The target was a Cupin 2 conserved barrel domain protein from Protofrankia.

Target sequence: MHVSVTAGTALPHDVEATLVRQGLRPYRWSAGPGEIFDEHTHAQHKVLFCVNGKIIFRVGGTDWPMRPGDRLDLPANTRHEAIAGPAGATCVEAFLPATGPQPGDVSV

Starting minibinder: NNMEDRMREIVHATVKPLSGIVTVLSRMINILRASGKDPELLRRLEERREEVRAPLVFLQSLGLYPA

This is the structural model for those sequences.
């Protein structure tokens, strides 16, 4: 699986509740204007939704801009960094456990 | 579980100021690189940024800090 951003048309009223029903543990966070998240990896696949503002993820020199409604899939052990837009961003993310929901099982 | 969710919240609130410092240092570094001026200051800022970013990157690798 590769890094991807999937455009959405609208978010549900309760993104977190939807992800919990699918067996995930969502985490909501906000970034300030231009806040930088330096390059790192993590062992689990991450699904992330932009719910407000803008944020750009950079993976292997490629920028993946996200707007509200967009979904990012970061495969396990993918090196990535991010920068929030000039008005900041709010995101909801969840890790996919090795034995549990697969990327195709996750939708909001 | 509830314990992991609480831990992430506590960690995030505690270390978020370091993310702000990394952000500021990165902006200063970009300005100096673009200008080509004051290479000693640039080196010192790069060193400081690395010291501040290291704990954030570690926590991110554990899933305890975004993104």

All structures and outcomes here were computed, and no affinity was measured.

The first variant, A67S, changed the binder's C-terminal alanine, which nestled against target W29, F37 and F57 while its backbone hydrogen-bonded to H40, K46 and H80. Predicted affinity fell far below that of the parent, the best design so far, which was kept. The variant could not be placed reliably on the target. A hydroxyl was probably unwelcome among those aromatic rings.

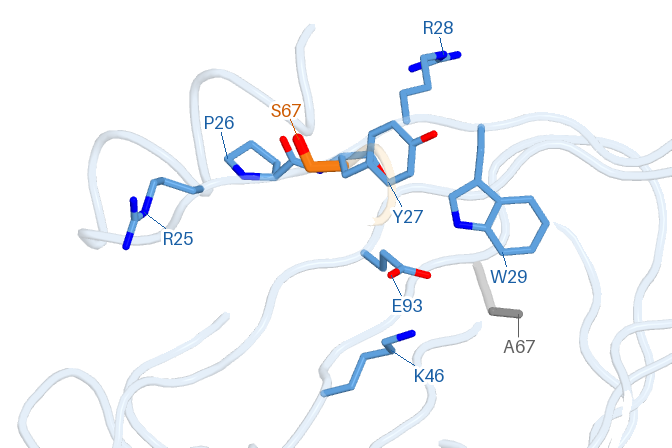
A67S overlaid on the parent's pose near target Y27, W29, K46 and E93, with the old side chain gray, the new one orange and target residues blue. These views use one predicted model apiece and draw its polar contacts as dashes; the discussion ignores those that don't recur across predictions.

Y65D replaced a tyrosine in the binder's C-terminal loop that leaned on target F37. Modelled binding went sharply down, and the mutation was dropped. No dependable bound arrangement emerged, perhaps because a short, charged side chain was costly to strip of water beside an aromatic surface.

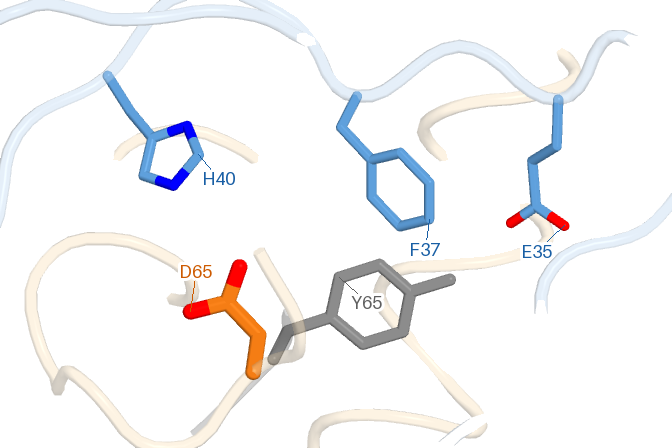
Binder Y65D with target E35, F37 and H40.

M28L altered a helix 1 residue that had no persistent contact with the target. It appeared to have little effect on predicted binding and was not kept. Leucine found no partner either, and although binder Y65 lost touch with target F37, that seemed to cost little.

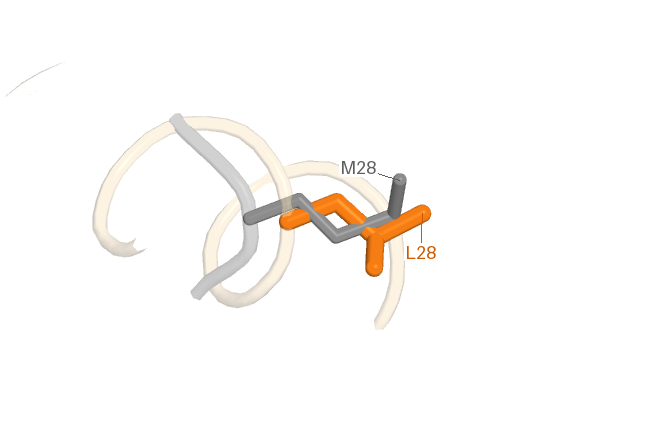
Binder M28L, with no target residue near enough to draw.

Q60H exchanged a helix 2 glutamine that lay against target H40 and hydrogen-bonded to it. For this variant, the computed strength of binding shrank greatly, so the parent stayed. Histidine still touched H40 but made no hydrogen bond, and binder P66 came off target F37. Those losses may have outweighed a new bond from the binder's A67 backbone to target E93.

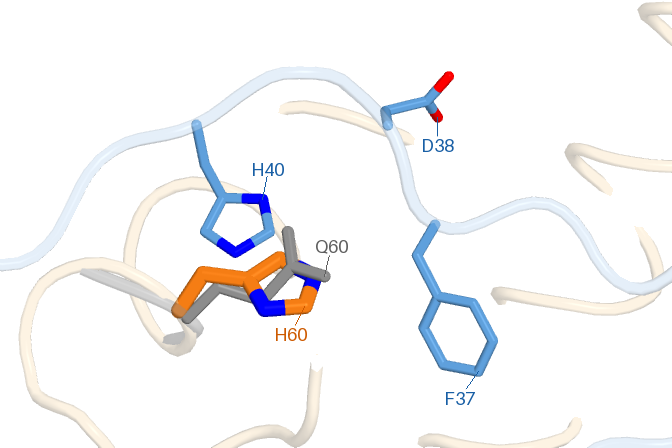
Binder Q60H with target F37, D38 and H40.

K16E reversed the charge of a helix 1 lysine that formed a salt bridge with target E35 and a hydrogen bond to the S30 backbone. This binder was predicted to be a much weaker hit and was set aside. Glutamate held neither contact, and binder H12 stopped resting on target Y27. Repulsion from target E35 had likely replaced attraction.

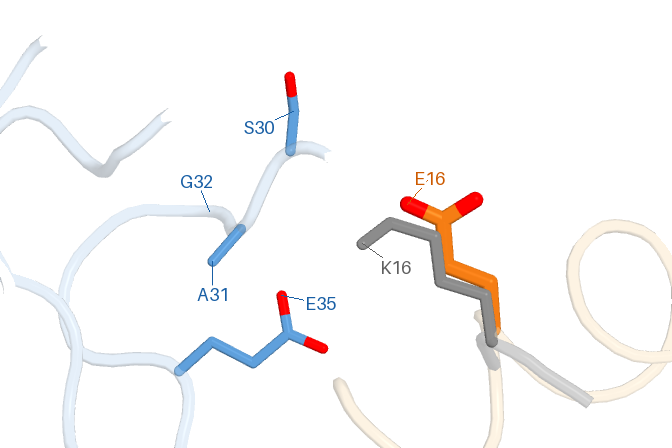
Binder K16E with target S30, A31, G32 and E35.

P66V changed the loop proline seated against target W29 and F37. With valine there, the target was expected to find the binder a looser partner, and proline stayed. Valine touched both rings and target Y27 too, but the pose moved: binder H12 left Y27 for target E35, and binder K16 lost its bond to target S30. Proline's rigidity may have mattered more than the added contact.

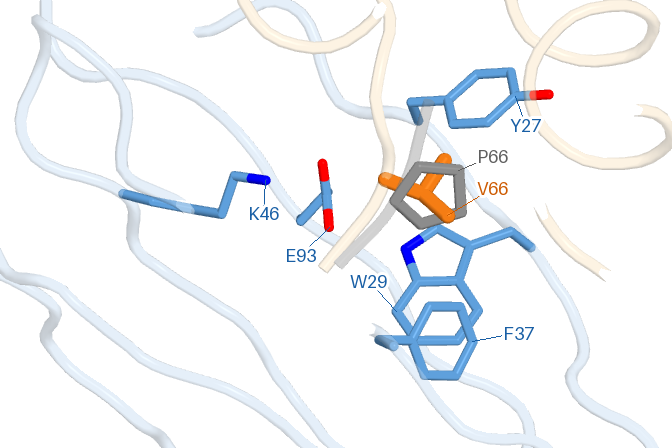
Binder P66V with target Y27, W29, F37, K46 and E93.

T23F replaced a helix 1 threonine that touched target E35 and hydrogen-bonded to the I36 backbone. Predicted affinity improved, and this variant became the parent. Phenylalanine lay against target I36 in a shifted pose, with binder R8 bonding to the target's P26 backbone and binder H12 trading target Y27 for E35. That trade had also accompanied P66V, so the hydrophobic contact with I36 seemed the likelier source of the gain.

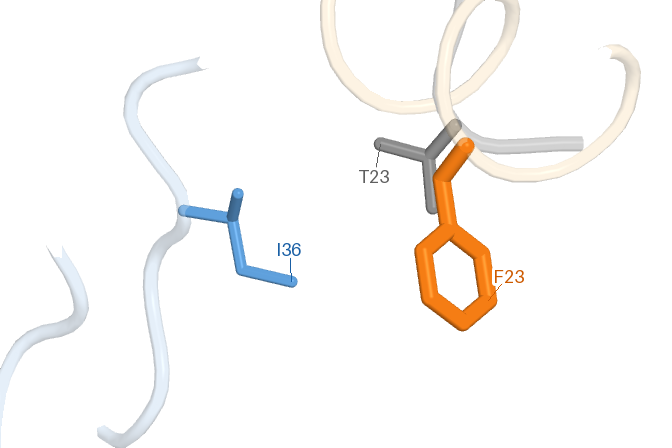
Binder T23F beside target I36, with the earlier binder overlaid on the new pose.

Q60E put a charge on the binder glutamine that touched and hydrogen-bonded to target H40. Modelled binding went up, making T23F+Q60E the parent. Glutamate stayed against H40, hydrogen-bonded to the backbone and side chain of target T41, and formed a salt bridge with target R79. The pose adjusted again, bringing binder H12 onto target W29 and F37. A carboxylate plausibly suited this cluster of hydrogen-bond donors and positive charge better than a neutral amide did.

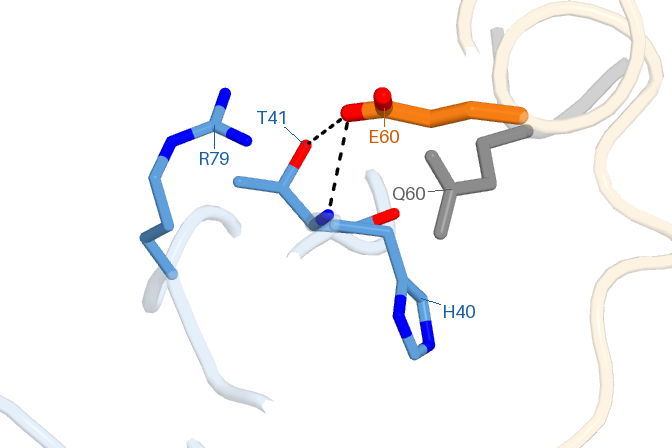
Binder Q60E with target H40, T41 and R79, the earlier binder overlaid on the new pose.

F23I swapped the ring resting on target I36 for a branched aliphatic side chain. It appeared to impair predicted binding severely, and phenylalanine was retained. No trustworthy pose was found. Hydrophobicity alone was apparently insufficient, and the ring's reach or flat face may have been what counted.

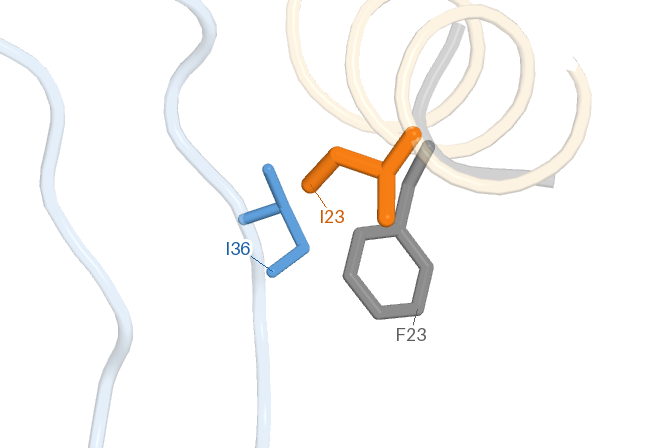
Binder F23I overlaid on the parent's pose beside target I36.

D5N neutralized an aspartate early in helix 1 that touched target Y27. The computed strength of binding persisted, and the parent was unchanged. Asparagine made the same contact, suggesting that the charge mattered little, and binder N1 parted from target R25 without evident cost.

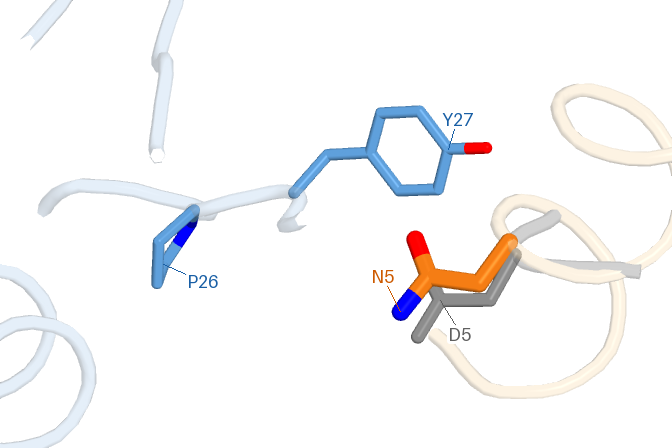
Binder D5N with target P26 and Y27.

P66D replaced the proline that sat against target W29 and F37 and by now also bonded to H40 through its backbone. The resulting binder was a far weaker hit in the prediction and was discarded. It had no well-defined placement. Aspartate presumably both loosened the loop and brought a charge against aromatic rings, close to target E93.

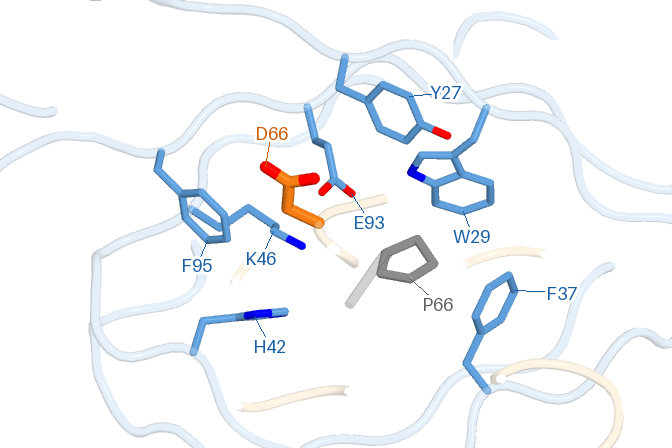
Binder P66D overlaid on the parent's pose among target Y27, W29, F37, H42 and E93.

V57R changed a helix 2 valine with no lasting target contact in the parent. With arginine built in, the binder was expected to be a tighter partner, and T23F+V57R+Q60E became the parent. Arginine made no lasting contact either, and binder N1 lost target R25, so the contacts did not explain the gain. Better helix propensity or longer-range attraction to the target's acidic residues were possibilities.

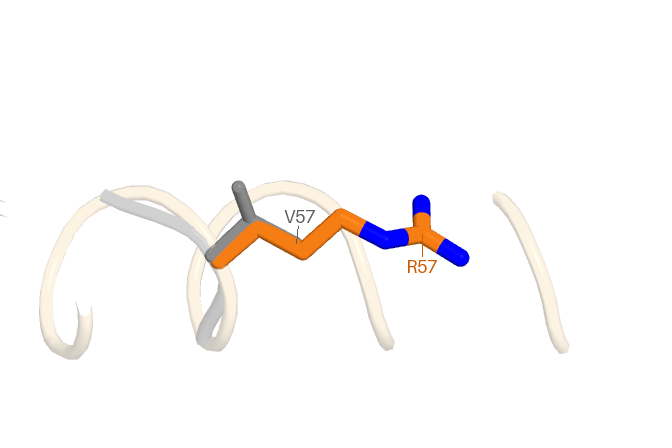
Binder V57R, with no target residue within drawing distance.

A67W enlarged the terminal alanine, still tucked against target W29, F37 and F57, its backbone now bonded to H42, H80 and E93. Predicted affinity diminished steeply, and alanine was kept. The variant could not be positioned with any certainty, most likely because the indole did not fit. Together with A67S, this suggested a pocket for something both small and nonpolar.

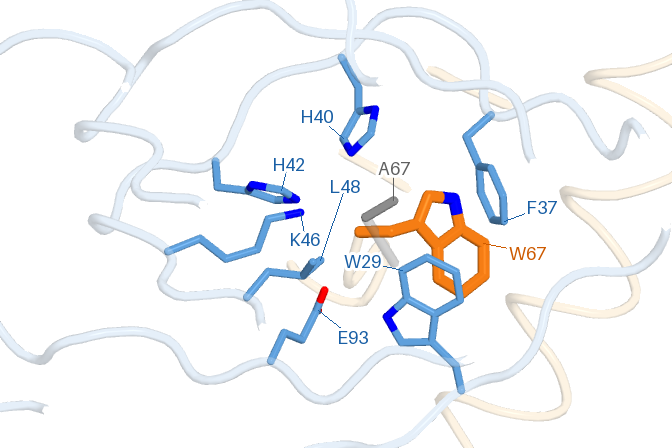
Binder A67W with target W29, F37, H40, H42, L48 and E93.

Y65A trimmed the loop tyrosine, which in this parent touched target H40 and hydrogen-bonded to the D38 backbone. Modelled binding was about flat, and the mutation was not adopted. Alanine only grazed target Y27, K46 and E93. Binder H12 and S19 lost aromatic contacts, while binder P66 gained target Y27 and the binder's A67 backbone gained target H40, which may have compensated.

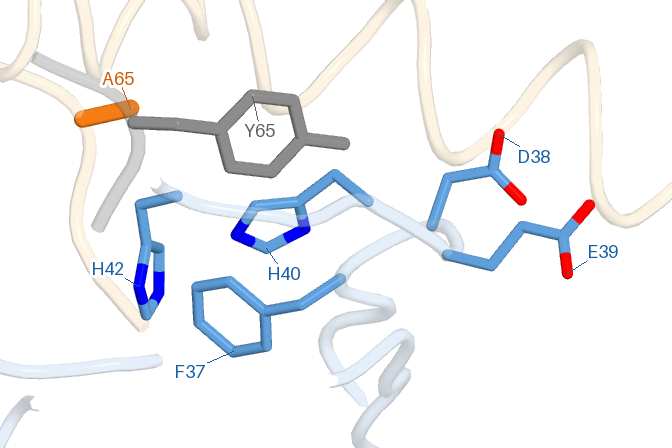
Binder Y65A with target F37, D38, E39, H40 and H42.

E60M removed the carboxylate from the residue engaging target H40, T41 and R79. It appeared to weaken computed binding greatly, so glutamate stayed. Methionine lay against target D38 and H40 but had neither the hydrogen bonds to T41 nor the salt bridge to R79. Nonpolar contact seemingly could not stand in for that polar network.

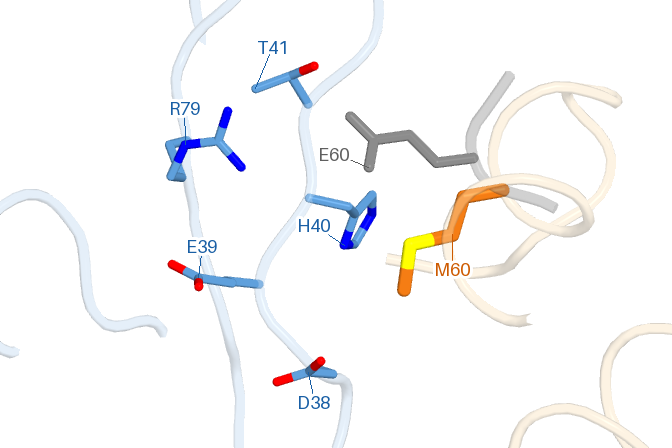
Binder E60M with target D38, H40, T41 and R79.

Y65M put a flexible, nonpolar side chain in place of the tyrosine contacting target H40 and the D38 backbone. For this variant, the predicted strength of binding held roughly steady, and the parent remained. Methionine preserved the H40 contact and lost the D38 bond, while its backbone bonded to target K46. As with Y65A, the ring seemed dispensable, which pointed to charge as the trouble with Y65D, though that had been tried on an earlier parent.

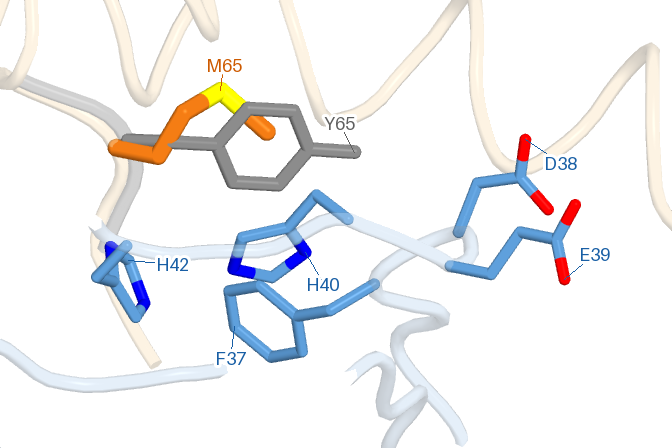
Binder Y65M with target F37, D38, E39, H40 and H42.

E60D shortened by one methylene the glutamate that touched target H40, hydrogen-bonded to T41 and paired with R79. This binder was predicted to be a much weaker hit and was not carried forward. Aspartate kept H40 and the T41 backbone but missed the T41 side chain and R79, and binder P66 and A67 lost backbone bonds to target H40 and H42, respectively. The charge apparently needed glutamate's reach.

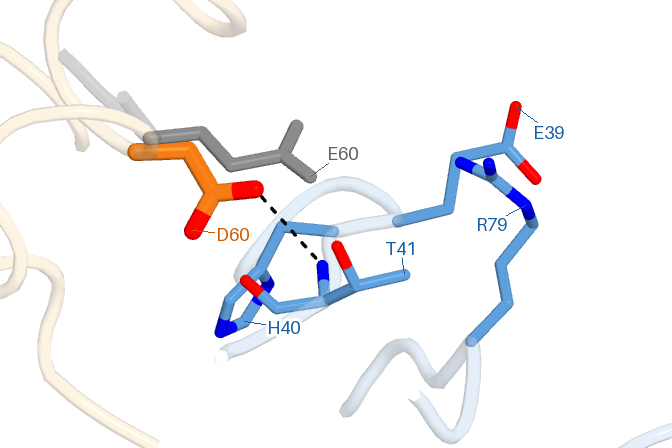
Binder E60D with target E39, H40, T41 and R79.

The best design overall was T23F+V57R+Q60E, predicted to bind far better than the starting minibinder, with a confidently modelled interface.

Final sequence: NNMEDRMREIVHATVKPLSGIVFVLSRMINILRASGKDPELLRRLEERREEVRAPLRFLESLGLYPA

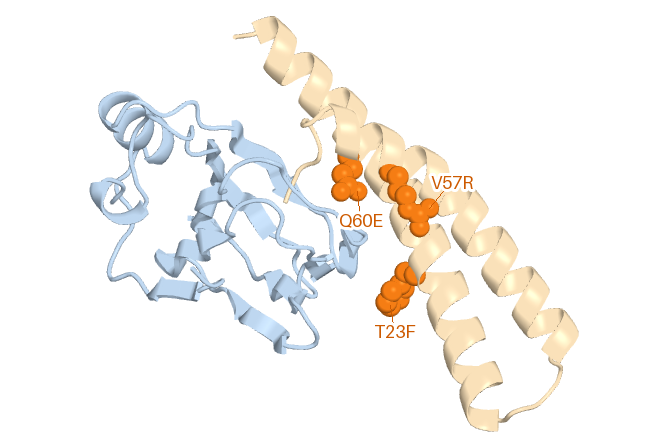
The whole final complex, with the target pale blue, the binder pale orange and the side chains that differ from the start as orange spheres.

Taken together, the predictions favored a binder that ended in a rigid P66 and a small, nonpolar A67, both seated against target W29 and F37, with the terminal backbone bonded to target H42, H80 and E93. On helix 2 they favored glutamate at position 60, with the charge and length to engage target T41 and R79, and, for less clear reasons, arginine at 57. On helix 1 they favored a positive K16 opposite target E35 and an aromatic F23 against target I36. Binder H12 on target W29 and F37, S19 along I36 to D38, and R53 paired with D38 and E39 also lined the modelled interface, but were never varied.

Binder positions 5, 28 and 65 tolerated some change. The predictions disfavored acidic residues at 16, 65 and 66, valine at 66, a polar or bulky residue at 67, isoleucine in place of the ring at 23, and any loss of charge or reach at 60.